# A nanobody against ribosomal protein bS6

The target was small ribosomal subunit protein bS6 from Acidobacteriota: MAEKRVYEVLFIVDPNTNDEELGRLSESFQQTVTEQGGAVVKVENLGRRTLAYKINHKSEGIYMLLEIEGTGREIAELERRMRVNDAVMRYMTVRVDRERKRAEKLRQRRARKASRRAKPVASAPTEAAEASEA

The starting binder was this nanobody, numbered sequentially along its chain: QVQLVETGGGLVQPGGSLRLSCTASGFISIFQPPTWYRQAPGKQRELVAVIYPFTGGANYTDSVRGRFTISRDNTKNMVYLQMNSLKPEDTAVYYCNVVGNDSWGQGTQVTVSS

Co-folded model of the target and the binder:
Amino acid sequence: MAEKRVYEVLFIVDPNTNDEELGRLSESFQQTVTEQGGAVVKVENLGRRTLAYKINHKSEGIYMLLEIEGTGREIAELERRMRVNDAVMRYMTVRVDRERKRAEKLRQRRARKASRRAKPVASAPTEAAEASEA
Amino acid sequence: QVQLVETGGGLVQPGGSLRLSCTASGFISIFQPPTWYRQAPGKQRELVAVIYPFTGGANYTDSVRGRFTISRDNTKNMVYLQMNSLKPEDTAVYYCNVVGNDSWGQGTQVTVSS
């Protein structure tokens, strides 16, 4: 069996879509993932945002984010359904599990290297940057 | 933050039925579908069911498909799990939640034993 992978899927929805329609669309995609054996770990409505380029003469869209754990089979079917859905203006999938592991290893190595040097003087508290030491 | 309270667990004989209830308070995004999980002793918590209120669909783990039914009462903000044809392997603490939420209630114990 393939290792579990983590994907972030961003899809952009027609700005004229109301909350009920957006909910149905989001749930249809979530259900697709679950039916294919994957798990939806996060669902976020990122809100209405300006597009970098116009799509179908529109300059904004509703941004939705799904975080999915699975094998990749779920992503192929999900993208197929997004591709043919008239309300979906654009979608993009990024596999993030390898990137997260790499970034965490670098963070740990920097922390170990910093602890071996005498008296580092980093004074700024940062809640977000390199904060995943926890 | 969402507060979840599960009720309705108990001791039941194999083949029996139970109905679990879940009350949620606090903010819940309408985009986060309701779920039920369970955790048997010494095992990891596993997804049992999810309901999709906008589409009206549901999905279940294979071991409970056809025996359990997740449902929602929109007027009372309550979620239910109807468990029929219960088996000893269904013995677990049952938790309700919503997709993406990291906070858990105390759960409700279901014990299926003769």

The site comprised a helical stretch of the target, D19 to T34, and a strand, V40 to N45. In the nanobody's CDR1, I30, F31 and P33 lay against the helix, with F31 also reaching the strand. CDR2 met the helix through Y52, F54, T55 and N59, while V99 in CDR3 rested on target V40.

All structures and binding outcomes here came from computer prediction, not from experiment. Each design was compared with its parent, the best design up to that point.

## CDR3 and the target strand

The first design, P53M/V99A, ranked far worse than the starting nanobody. In CDR2, P53 had only grazed target E27, whereas V99 had packed against target V40. Alanine offers less hydrophobic surface, and replacing proline frees the loop backbone. Either could have mattered, but the model found no reliable pose to inspect.

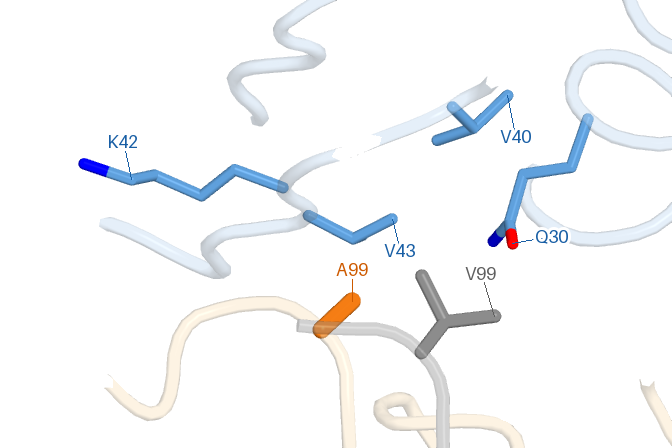
V99A near target V40, K42 and V43, with the old side chain gray, the new one orange and target residues blue. Dashes in these pictures mark polar contacts in a single prediction; the text counts only contacts that most of the models share.

G100E left predicted binding essentially unchanged. The CDR3 glycine had lightly touched target V41; glutamate lay against target K42, though without a salt bridge. Binder T55 also gained a hydrogen bond to target E27. These contacts brought no net benefit, and the parent stayed.

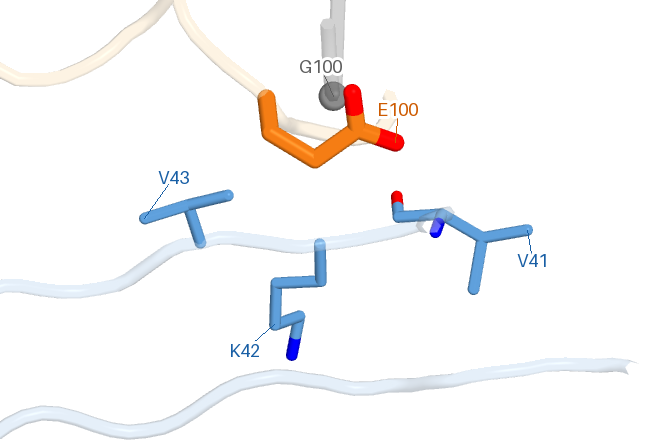
G100E beside target V41, K42 and V43.

## CDR1 and CDR3 across helix and strand

With F31Y, predicted binding improved. Tyrosine kept phenylalanine's packing against target L22, G23 and N45 and added a hydrogen bond to target D19, plausibly the source of the gain. Binder T55 exchanged packing on target E27 for a hydrogen bond. This design became the parent.

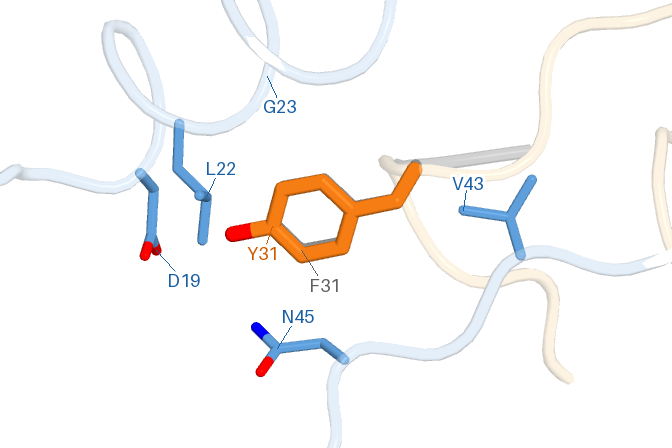
F31Y among target D19, L22, G23 and N45.

I30K/Y31G/V99I was predicted to stabilize the complex, and all three mutations were carried forward. Lysine gave up isoleucine's packing on target D19 and only brushed E20 and E27, while glycine lost all the tyrosine's contacts. The pose shifted: I99 packed on target V40 and K42, where valine had met V40 and V43, and binder G100 formed a backbone-to-backbone hydrogen bond with target V41. Binder P33 and T55 lost contacts with target Q30 and Q31, respectively. A better fit along the strand may have outweighed the losses, though no mutation could be credited alone.

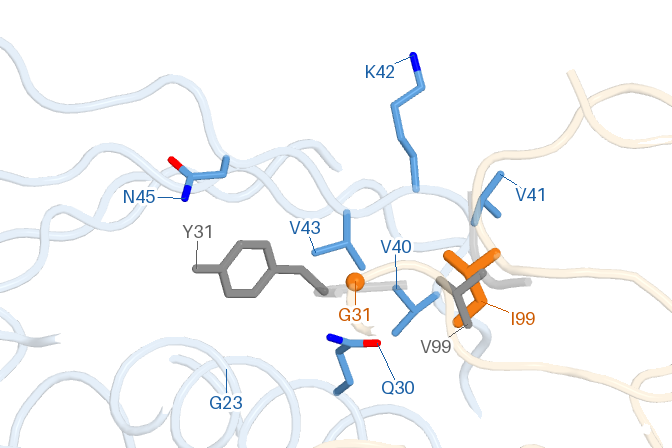
Y31G and V99I with target G23, V40, V41, K42, V43 and N45.

K30T/G57M/G100L ranked far worse and was dropped. No dependable pose emerged. In the parent, K30 and CDR2's G57 had made only glancing contacts, but G100 had supplied the backbone bond to target V41. Replacing two glycines with bulky residues may have strained or crowded the loops.

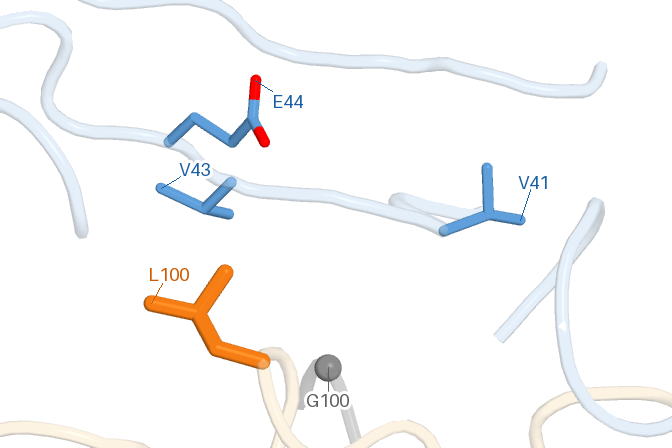
G100L near target V41, V43 and E44.

## Positions 54, 55 and 99

F54L/I99N sharply reduced predicted binding, so the parent stayed. Leucine kept the ring's contacts with target G23, R24 and E27 but no longer reached E20. Asparagine packed on target V43 instead of V40 and K42, and binder G100 lost its backbone bond. New contacts from binder P33 and N59 to the helix did not compensate. Both mutations removed hydrophobic surface, a likely cost.

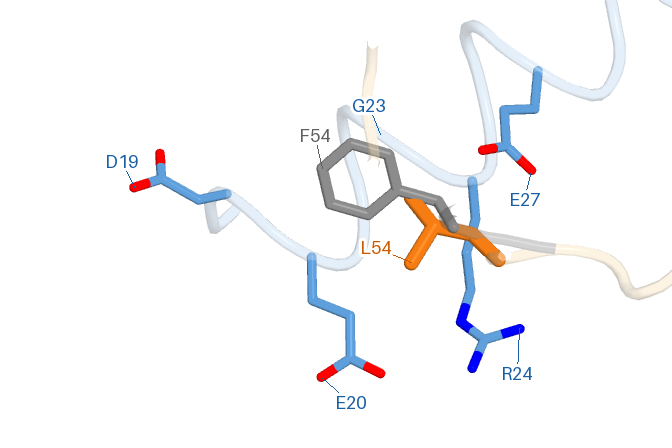
F54L against target E20, G23, R24 and E27.

I99T alone was predicted to be harmful and was not kept. Threonine retained target K42 and touched V43 but let go of V40. This suggested that the strand's valines were better served by a larger, wholly nonpolar side chain.

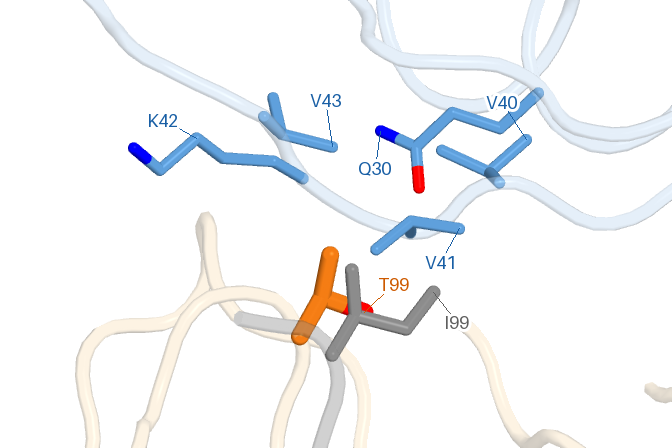
I99T beside target V40, K42 and V43.

T55D was predicted to destabilize the complex severely and was also discarded. Threonine had packed on target R24 and hydrogen-bonded to target E27 through both backbone and side chain. The mutant could not be placed with confidence, but putting a carboxylate beside E27 probably replaced a hydrogen bond with repulsion.

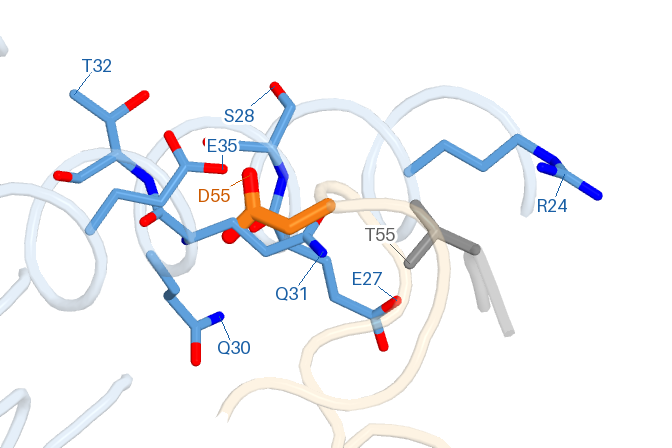
T55D, laid onto the parent's pose, near target R24, E27 and Q31.

## CDR1, CDR2 and their surroundings

G31F/N59T ranked better and became the parent. Where glycine had merely skimmed target V43, the restored ring packed on D19, L22, G23 and N45. Binder K30 now formed a salt bridge with target D19, and P33 regained target Q30. Threonine 59 lost asparagine's hydrogen bond to the target Q31 backbone and most of its contact with T34, to which binder Y52 also lost a hydrogen bond. The contacts pointed to CDR1 as the source of the gain, although neither mutation was tested separately.

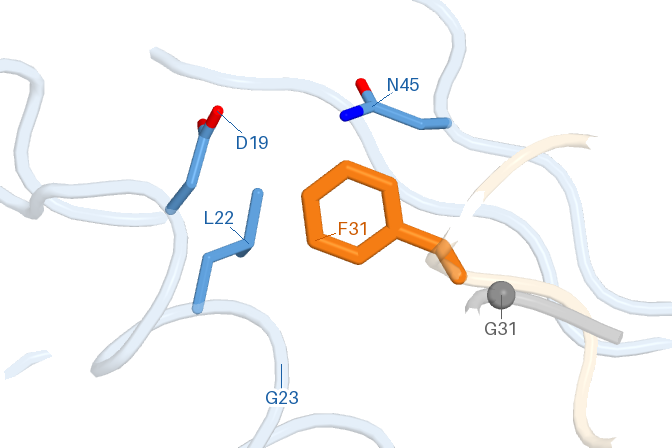
G31F among target D19, L22, G23 and N45.

For Q32R/P53A, predicted binding was greatly reduced. In CDR1, arginine touched target V43 as faintly as glutamine had. Alanine added a backbone hydrogen bond to target E27, yet binder K30 lost its packing and salt bridge with target D19, and F31 lost target N45. The parent was retained.

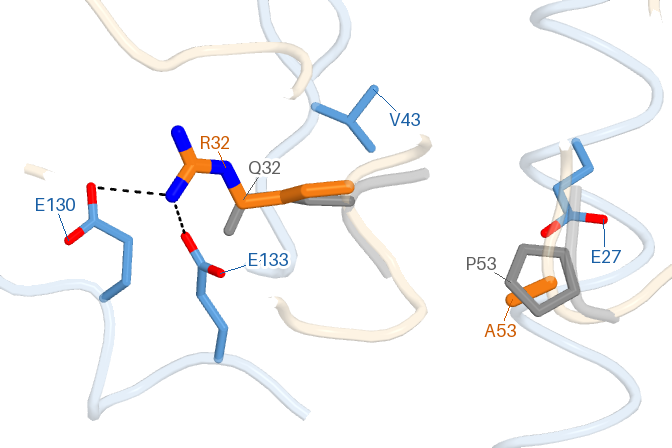
Q32R and P53A with target E27 and V43.

P33F/T59V was predicted to be very harmful and went no further. P33 had packed on target Q30, while T59 had little contact with target T34. A large ring in place of the compact proline may have crowded the helix, but without a trustworthy pose this remained conjecture.

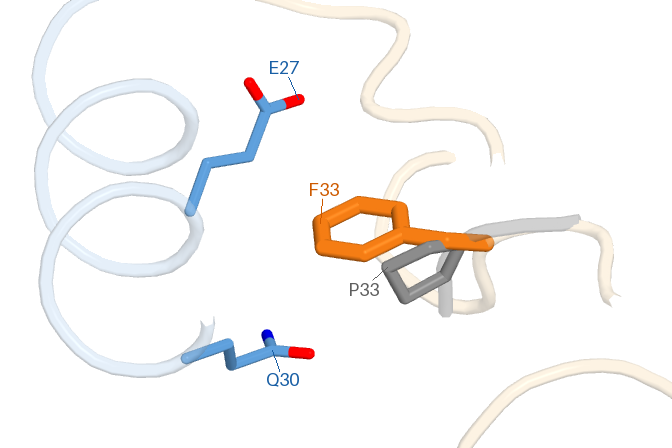
P33F near target E27 and Q30.

G57R/G100L ranked far worse, again with no credible pose, and the parent stood. G57 had been in slight contact with target Q31, and G100 with target V41 and K42. Both designs containing L100 had also replaced G57, so the blame could not be divided. The earlier tolerance of glutamate suggested that position 100 did not strictly require glycine.

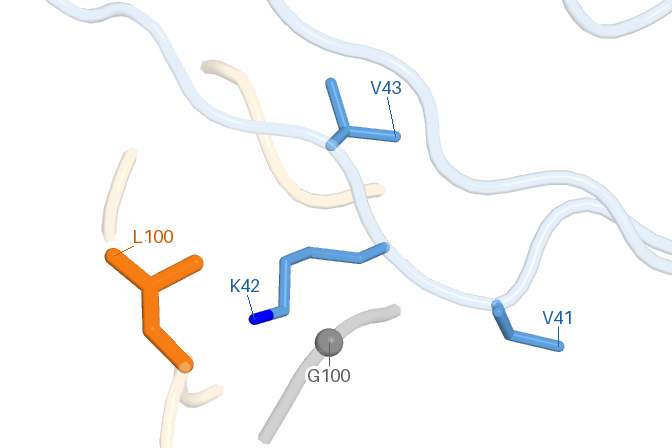
G100L, laid onto the parent's pose, beside target V41, K42 and V43.

The single mutation P53E strongly destabilized the predicted complex and was rejected. Like alanine, glutamate gained a backbone hydrogen bond to target E27, while the same CDR1 contacts with target D19 and N45 disappeared. Proline itself hardly touched the target, so its value probably lay in shaping CDR2 and thereby seating the neighboring CDR1.

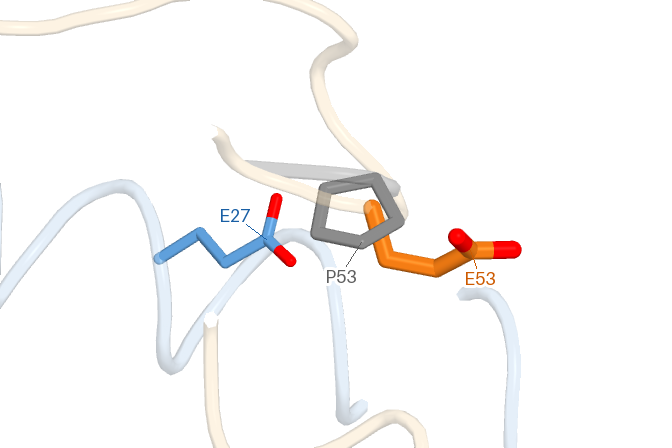
P53E next to target E27.

## CDR2 along the helix, with the flanking loops

F54L/T59N/I99T reduced predicted binding by a wide margin and was set aside. Leucine again fell short of target E20, and threonine 99 barely reached the strand where isoleucine had packed on V40, V41 and K42. Binder K30 and F31 lost their interactions with target D19. Hydrogen bonds from binder N59 and Y52 to target T34, and a new contact between F31 and target M64, evidently did not make up the difference.

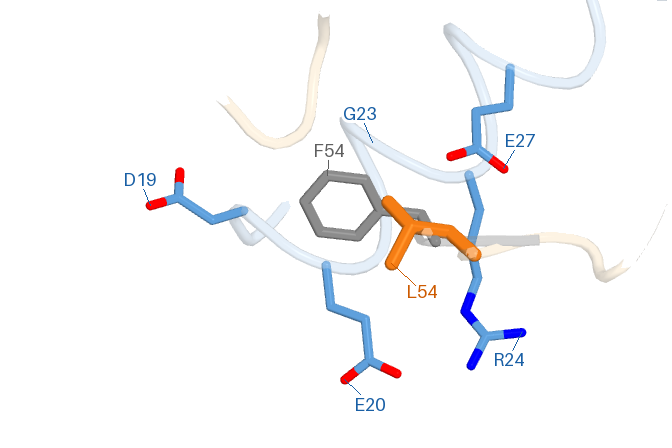
F54L with target D19, E20, G23, R24 and E27.

A58T/T59N/N101G was predicted to be helpful and became the parent. Position 58 in CDR2 and position 101 in CDR3 made no persistent target contact before or after, and position 59 only grazed target T34 with either side chain. The contacts did not explain the gain.

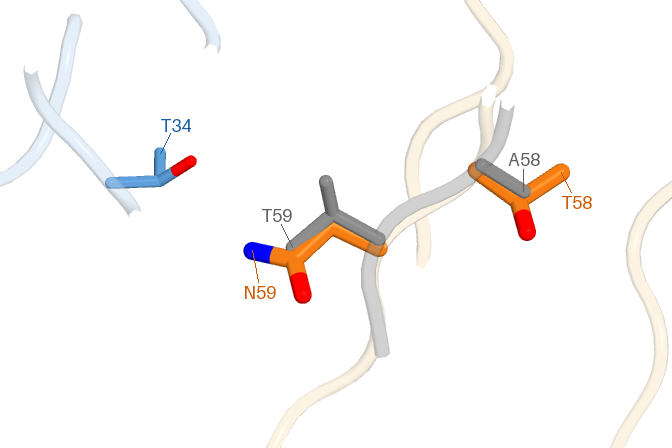
T59N and A58T near target T34.

F31Y/F54I/T55A ranked far worse and was not adopted. Tyrosine again hydrogen-bonded to target D19 and kept the packing on L22, G23 and N45. Isoleucine lost target E20. Alanine kept the backbone bond to target E27 and packed against it, but lacked threonine's side-chain bonds to E27 and Q31 and its packing on R24. Since F31Y had helped an earlier parent, the CDR2 mutations were the likelier cause.

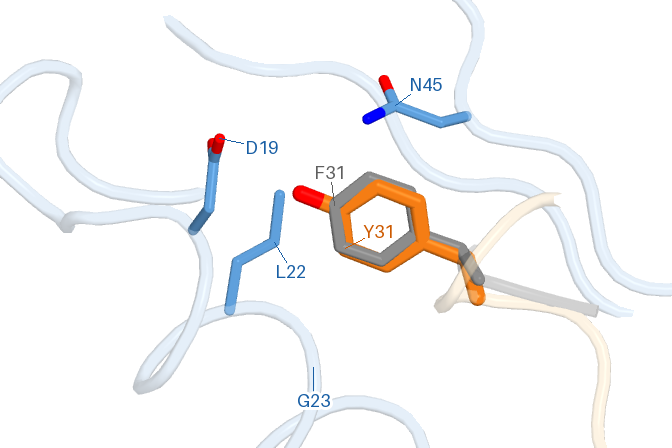
F31Y beside target D19, L22, G23 and N45.

## The whole interface

The best design overall was the one made by A58T/T59N/N101G: QVQLVETGGGLVQPGGSLRLSCTASGFISKFQPPTWYRQAPGKQRELVAVIYPFTGGTNYTDSVRGRFTISRDNTKNMVYLQMNSLKPEDTAVYYCNVIGGDSWGQGTQVTVSS

It ranked far better than the start and had a confidently predicted interface. Its net mutations were I30K/A58T/V99I/N101G, positions 31 and 59 having returned to their original residues.

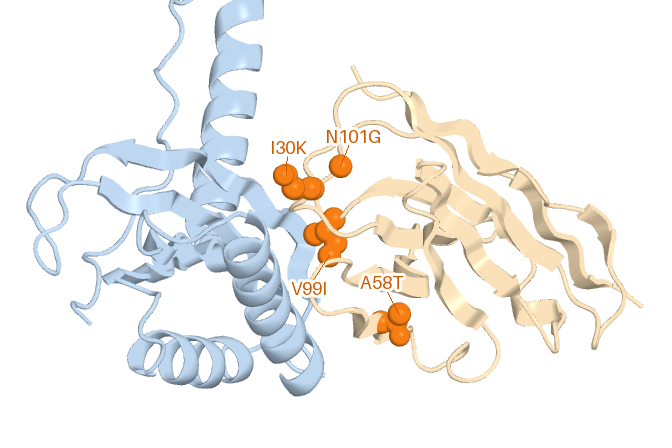
The final complex, with the target pale blue, the binder pale orange and side chains differing from the start as orange spheres.

The predictions favored a binder that held both helix and strand. In CDR1, this meant lysine at 30 to pair with target D19, compact P33 against target Q30, and phenylalanine or tyrosine at 31 over target L22, G23 and N45, although one improved design had done without that ring. In CDR2, Y52 covered target E27, Q30 and Q31, F54 spanned target E20 to E27, and the T55 hydroxyl bonded to target E27 and Q31. In CDR3, hydrophobic I99 lay along target V40 to V43, with the G100 backbone bonded to V41.

The predictions argued most directly against an acid at binder position 53 or 55, near target E27, and against threonine at 99. Every replacement of P53 or F54 ranked far worse, as did bulk at 33 or at 57 and 100 together, though most of that evidence came from combined mutations. Extra hydrogen bonds did not rescue designs that lost packing at target D19 or along the strand.